# Mutations in a nanobody against a HigA family antidote protein

The target was a bacterial addiction module antidote protein of the HigA family, or possibly one domain of it.

Target sequence: MKTRDRRPTSVGEMLKEEFLLPLGLTQREFAEHLGLEVKAINRLVNNKTSISPIMALKIASALGTTPEFWMNLQIANDLWELKNSDIELPRPISA

Starting nanobody sequence: QVQLVESGGGLVQAGGSLRLSCAASGFTFSISPVAWYRQAPGKEREWVAAILYSPDFTRYADSVKGRFTISRDNAKNTVYLQMNSLKPEDTAVYYCNVKLIQSPTSIGSYWGQGTQVTVSA

The two are predicted to dock like this:
Amino acid sequence: MKTRDRRPTSVGEMLKEEFLLPLGLTQREFAEHLGLEVKAINRLVNNKTSISPIMALKIASALGTTPEFWMNLQIANDLWELKNSDIELPRPISA
Amino acid sequence: QVQLVESGGGLVQAGGSLRLSCAASGFTFSISPVAWYRQAPGKEREWVAAILYSPDFTRYADSVKGRFTISRDNAKNTVYLQMNSLKPEDTAVYYCNVKLIQSPTSIGSYWGQGTQVTVSA
């Protein structure tokens, strides 16, 4: 199943464009605040990895959001990708 | 409803000081990062300072480091910008900004109306 819906903002785009840049934070500074290597933040910002629940907890705590917001965003992106792929889905179970 | 109101601007001579306030209603500052921006006539809005969830975690633009201090008073739902050693180059309208969750997958950006700071030579 393919959709014409616009691609949702990725977790990486959201983190970089709506939080880090407007707060004047580099990826290194943010990683240091979270007690993480800059590579971990860089991979997330560049969409090289999915956000995990523990990472969502840390980011939400630092940015004054909720971990559910970050996880919901990841889910929306993952479902959009699958709905715009050639995945073959099983038929409904008949009564 | 989310509302931000800046105050404390005015006319001051170079070397002087002002304290700006950003008062919030309709949401709780205590967990929200807050940023100050400024915009001089004919220029793009520029970032000045930010304070995160922890009141000890503050960030400043290079042009204001050592002169400006951002702080928050969560009991008053207010963020402050203490501006010392003011220069004519600091003349601008100053705005505060927050980002708040609007939906499970979207963020709203909220701005106050701004407060004018004018620094005379």

All structures were computed, and every effect on binding was judged from a prediction model's assessment of the interface rather than measured.

Step 1. The mutation p.Leu52Met, in the binder's CDR2, was predicted to leave binding about the same. Leucine had rested against target Leu23, and methionine reached target Leu25 as well. One flexible hydrophobic side chain apparently served as well as another, and the starting design remained the parent, the best design so far.

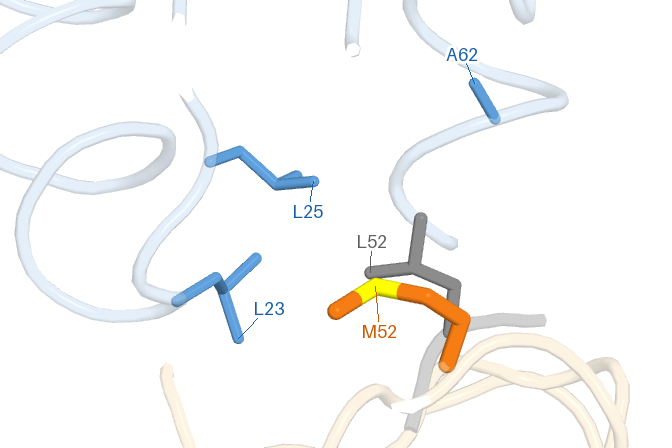
The p.Leu52Met site, with the old side chain in gray, the new one in orange, and target Leu23, Leu25 and Ala62 in blue. The close-ups each come from a single predicted structure, whose polar contacts are dashed; the description keeps to bonds found in a majority of the models.

Step 2. In CDR3, p.Ile101Glu was predicted to strengthen binding. Isoleucine had lain against target Thr65 and Phe69. Glutamate kept the Phe69 contact and hydrogen-bonded to both the backbone and side chain of target Thr66, while binder Tyr53 gained contact with target Ala62. The benefit probably came from engaging polar groups that a hydrocarbon could not. This design became the parent.

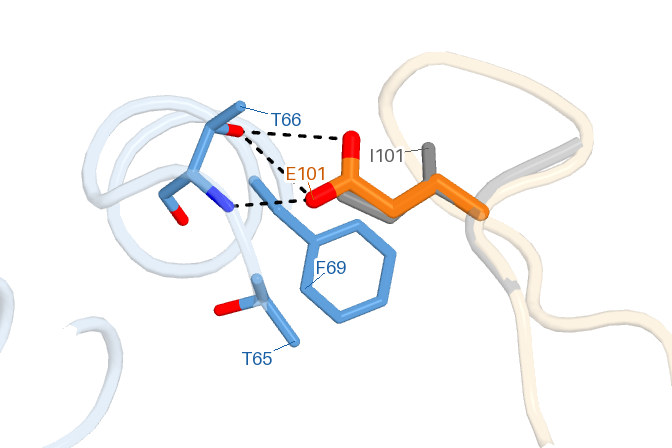
The p.Ile101Glu site beside target Thr65, Thr66 and Phe69.

Step 3. Weaker binding was predicted for p.Lys99Val in CDR3. Lysine had formed a salt bridge with target Glu18 and touched Pro22, whereas valine met only target Phe19. Binder Ile107 picked up a contact with Glu18, but nonpolar packing seemingly could not replace the charge pair.

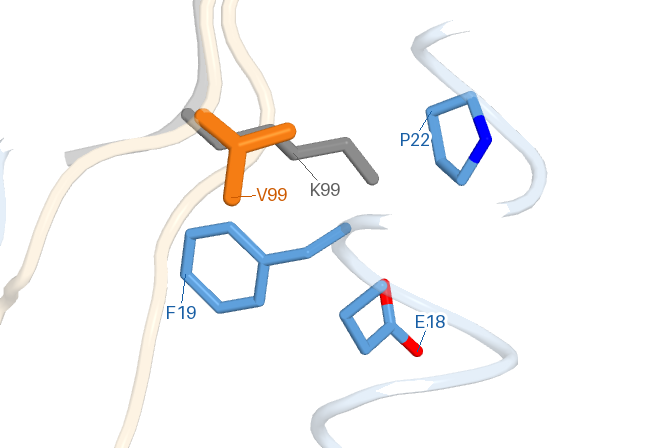
The p.Lys99Val site with target Glu18, Phe19 and Pro22.

Step 4. Together, the CDR3 mutations p.Glu101Ser + p.Thr105Val were predicted to weaken binding greatly. Serine lost the hydrogen bonds to target Thr66 and only grazed Phe69. Valine retained threonine's contacts with target Asn72 and Leu73, and binder Lys99 added packing against target Glu18. The lost bonds offered the likelier explanation, though neither mutation was tested alone.

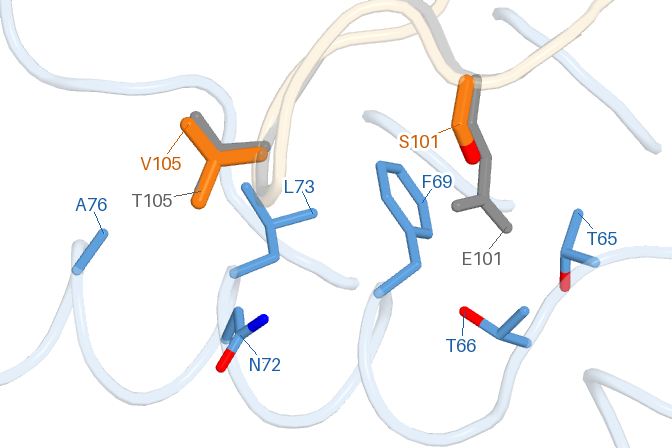
The p.Glu101Ser + p.Thr105Val sites near target Thr66, Phe69, Asn72 and Leu73.

Step 5. Predicted binding hardly changed with p.Ile107Val in CDR3. The smaller side chain still sat against target Met14, Phe19 and Phe69 and also met Glu18, while binder Thr105 lost contact with target Asn72. This hydrophobic patch appeared to accept either branched residue. The parent kept isoleucine.

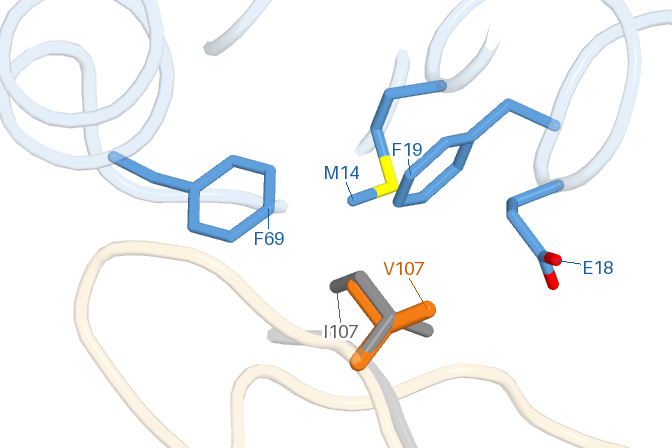
The p.Ile107Val site among target Met14, Glu18, Phe19 and Phe69.

Step 6. The CDR1 mutation p.Ile31Gln was predicted to be roughly neutral. Isoleucine had only brushed target Gly64, and glutamine made similarly faint contact with Leu63 and Gly64, suggesting a peripheral position. Binder Tyr53 lost its contact with target Ala62 at no evident cost. The mutation was not kept.

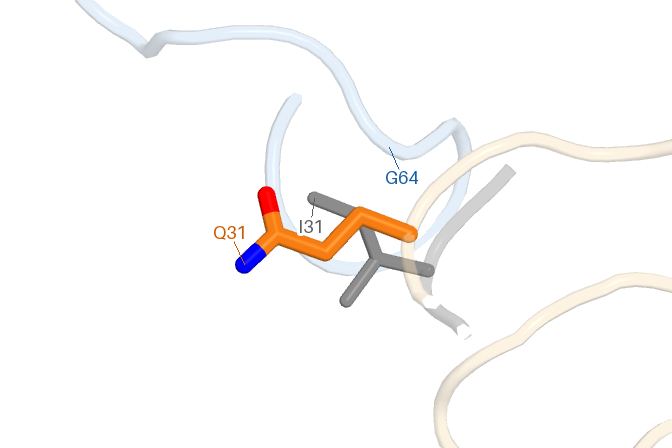
The p.Ile31Gln site next to target Gly64.

Step 7. With p.Leu52Trp, binding was predicted to weaken sharply. In this parent, leucine lay only lightly against target Leu23, Leu25 and Ala62, and tryptophan packed more fully against the two leucines. The contacts alone did not explain the loss, although the bulky ring may have been hard to accommodate.

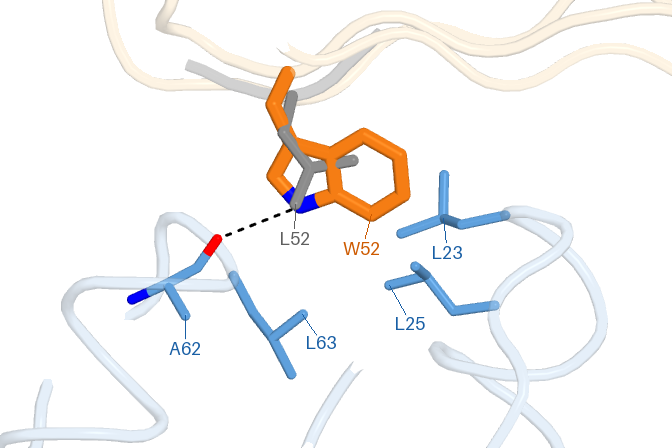
The p.Leu52Trp site with target Leu23, Leu25, Ala62 and Leu63.

Step 8. For p.Ile31Tyr, the prediction was essentially unchanged binding. Like glutamine, tyrosine skimmed target Leu63 and Gly64, and the contact between binder Tyr53 and target Ala62 disappeared. Position 31 thus seemed indifferent among the aliphatic, polar and aromatic residues tried. The parent stood.

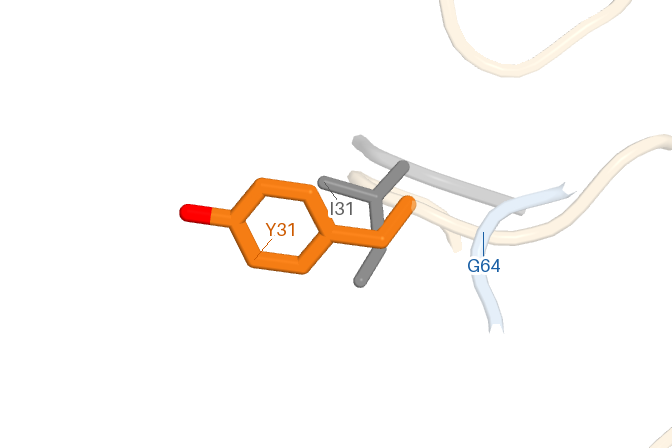
The p.Ile31Tyr site next to target Gly64.

Step 9. In CDR2, p.Arg59Asn made little difference to predicted binding. Asparagine preserved the hydrogen bond to the backbone of target Gly24 but gave up arginine's salt bridge with Glu29 and its packing against Leu25 and Glu29. That charge pair may have contributed little, as is common for salt bridges open to water. Arginine stayed in the parent.

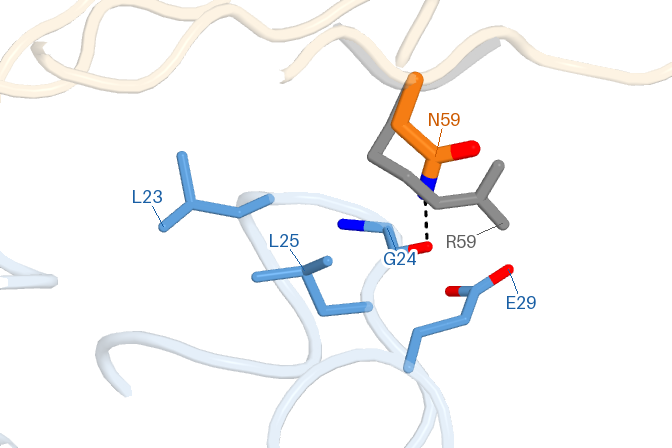
The p.Arg59Asn site with target Leu23, Gly24, Leu25 and Glu29.

Step 10. The CDR2 mutation p.Ala50Pro was predicted to weaken binding. Both residues contacted target Leu23, but binder Arg59 no longer lay against target Leu25. Proline restricts the backbone and lacks an amide hydrogen, so it may have disturbed the local shape of the binder.

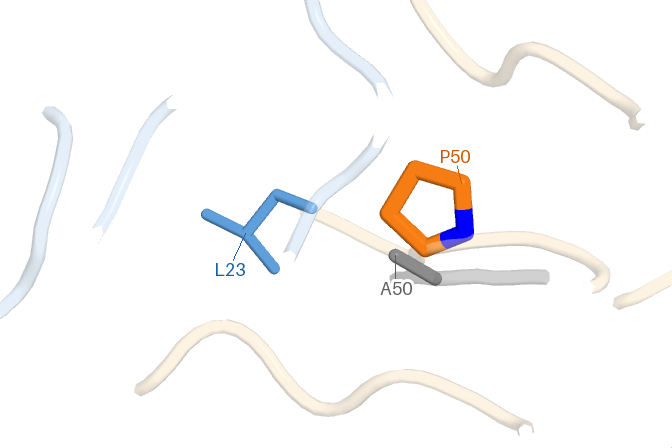
The p.Ala50Pro site beside target Leu23.

Step 11. Binding was also predicted to weaken with p.Thr105Arg. Arginine maintained the contacts with target Asn72 and Leu73 and extended to Ala76, so no lost contact accounted for the result. Possibly a long, charged side chain was ill suited to this partly nonpolar stretch of helix.

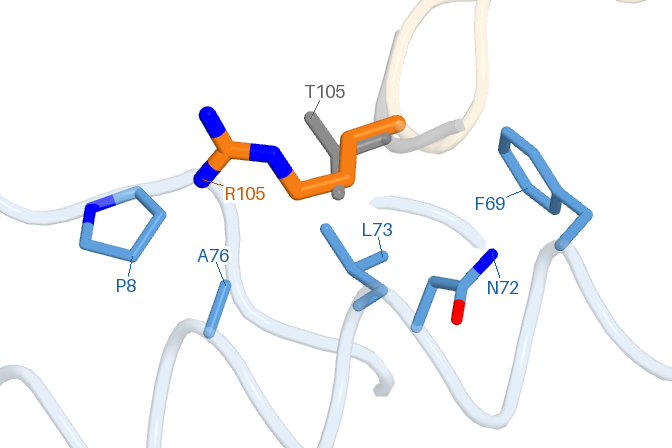
The p.Thr105Arg site near target Asn72, Leu73 and Ala76.

Step 12. A large loss of binding was predicted for p.Leu52Ala. Leucine's light contacts with target Leu23, Leu25 and Ala62 gave way to no persistent contact, and binder framework residue Tyr37 lost its hydrogen bond to the backbone of target Pro22. Taken with methionine and tryptophan, this suggested that position 52 needed a side chain of intermediate size.

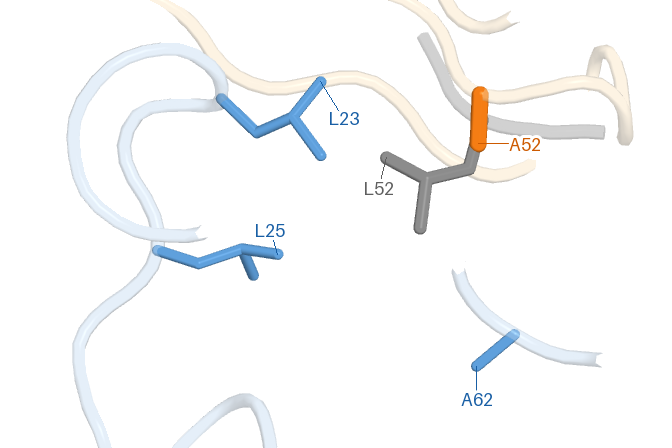
The p.Leu52Ala site with target Leu23, Leu25 and Ala62.

Step 13. The pair p.Lys99Ile + p.Glu101Pro was predicted to weaken binding severely. Isoleucine contacted target Phe19 and Pro22, proline contacted Phe69, and binder Ile107 reached target Glu18. However, the salt bridge to Glu18 and the hydrogen bonds to Thr66 were gone. Losing both polar anchors plausibly caused the decline, though their shares could not be separated.

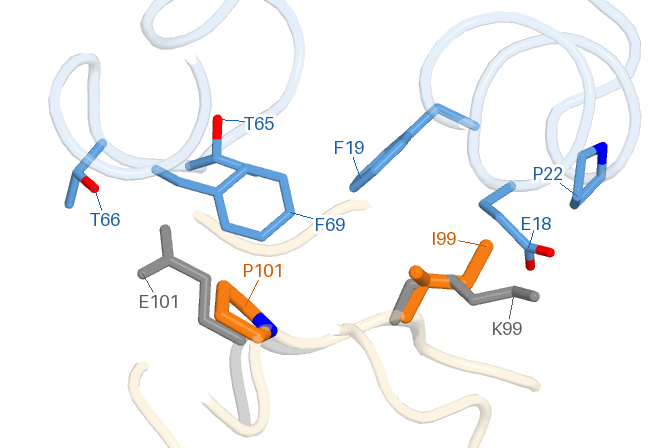
The p.Lys99Ile + p.Glu101Pro sites near target Glu18, Phe19, Pro22, Thr66 and Phe69.

Step 14. Much weaker binding was predicted for p.Leu52Arg. The complex could not be modelled reliably, leaving arginine's contacts unknown. Leucine had sat near target Leu23, Leu25 and Ala62, nonpolar surroundings that would probably disfavor a long side chain carrying a charge.

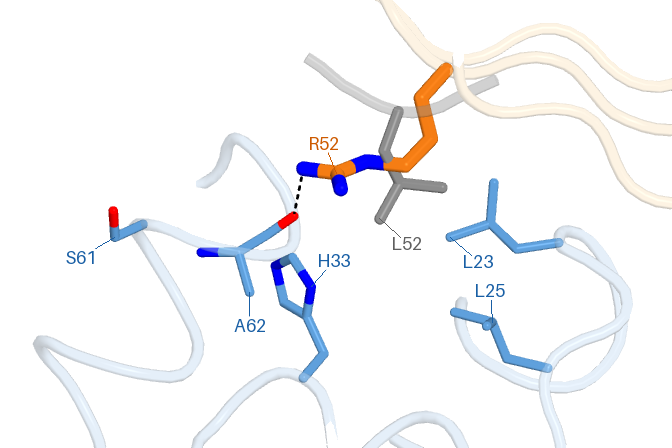
The p.Leu52Arg site with target Leu23, Leu25, His33, Ser61 and Ala62.

Step 15. Spanning CDR2 and CDR3, p.Tyr53Ser + p.Glu101Pro was predicted to weaken binding. Tyrosine had packed against target Ala62, whereas serine scarcely reached Ser61 and Ala62. Proline met target Thr65 and Phe69 but made no hydrogen bonds to Thr66. Binder Ile31 gained a backbone hydrogen bond with target Gly64, and binder Lys99 a contact with target Phe19. These gains apparently fell short of the losses, to which either mutation could have contributed.

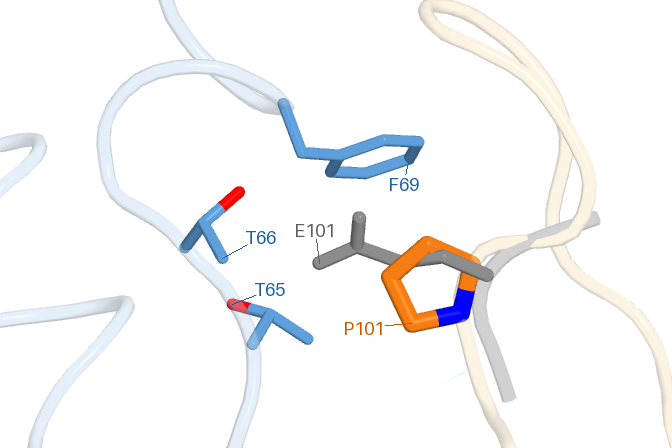
The p.Glu101Pro site beside target Thr65, Thr66 and Phe69.

Step 16. In CDR3, p.Pro104Trp + p.Ile107His was predicted to weaken binding greatly. Proline had contacted target Asn72, and isoleucine the Met14, Phe19 and Phe69 patch. Neither replacement could be placed with confidence, so added bulk at 104 and added polarity at 107 remained only possible causes.

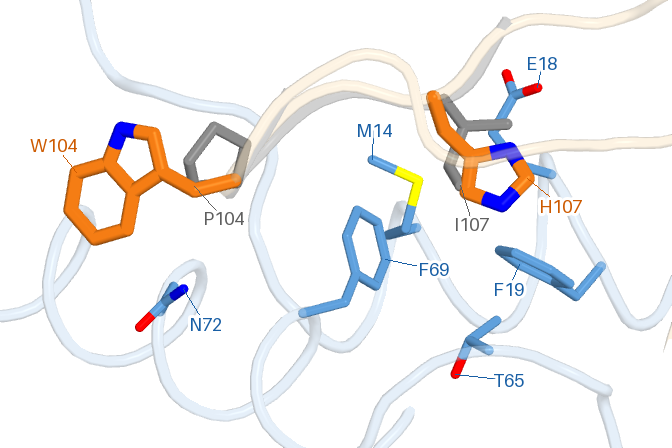
The p.Pro104Trp + p.Ile107His sites near target Met14, Phe19, Phe69 and Asn72.

Step 17. Predicted binding fell steeply with p.Arg59Ser + p.Glu101Trp. No dependable structure emerged to show what became of the parent's bonds to target Gly24, Glu29 and Thr66. Earlier steps made the loss of glutamate a reasonable suspect, but serine at 59 was never examined alone.

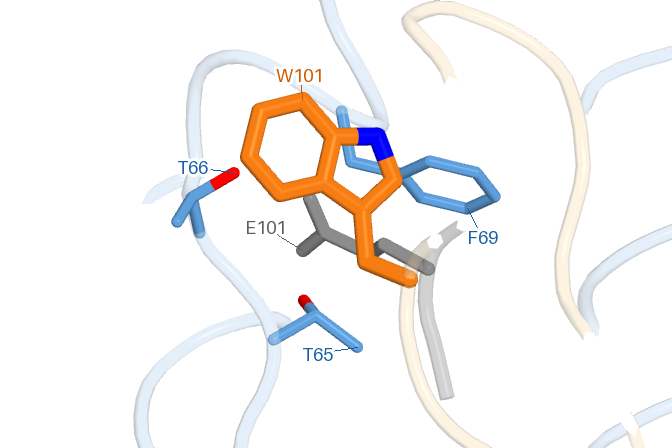
The p.Glu101Trp site beside target Thr65, Thr66 and Phe69.

Step 18. The combination p.Phe57Leu + p.Ser106Thr, in CDR2 and CDR3, was predicted to strengthen binding. Phenylalanine had contacted target Leu25 and His33, and leucine kept only His33. Threonine, like serine, merely grazed target Phe69. These contacts did not explain the gain, and neither mutation could be credited separately. Both were carried forward.

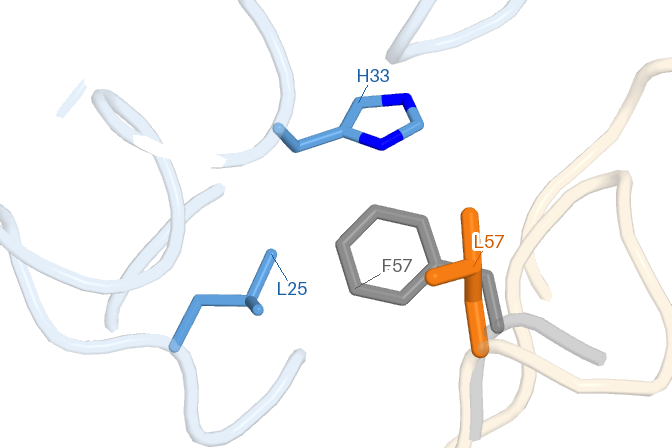
The p.Phe57Leu site with target Leu25 and His33.

The best design overall carried p.Phe57Leu + p.Ile101Glu + p.Ser106Thr. It was predicted to bind much more strongly than the starting nanobody, and its interface was modelled with moderate confidence.

Final nanobody sequence: QVQLVESGGGLVQAGGSLRLSCAASGFTFSISPVAWYRQAPGKEREWVAAILYSPDLTRYADSVKGRFTISRDNAKNTVYLQMNSLKPEDTAVYYCNVKLEQSPTTIGSYWGQGTQVTVSA

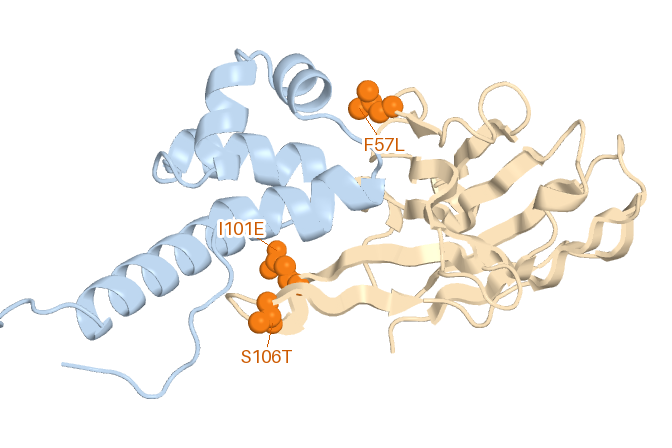
The final complex, with the target in pale blue, the binder in pale orange and the side chains that differ from the start as orange spheres.

The predictions favored a binder that combined hydrophobic packing with two polar anchors in CDR3: Lys99, paired with target Glu18, and Glu101, hydrogen-bonded to target Thr66. Beside them, isoleucine or valine at binder position 107 suited target Met14, Phe19 and Phe69, while the compact Pro104 and Thr105 lay along the target helix at Asn72 and Leu73. Around target Leu23 and Leu25, packing came from binder Pro33, Trp47, Ala50 and a medium-sized hydrophobic residue at 52, either leucine or methionine. Binder Tyr53 and Leu57 met target His33 in the final model, although Leu57 was assessed only together with Thr106. Binder position 31 tolerated varied chemistry, and 59 accepted an asparagine that preserved the hydrogen bond to target Gly24.

The predictions disfavored a very small, bulky or positively charged residue at binder position 52, proline at 50, arginine at 105, and tryptophan at 104 combined with histidine at 107. Every variant that gave up Lys99 or Glu101 was also predicted to bind more weakly, even when it gained contacts elsewhere.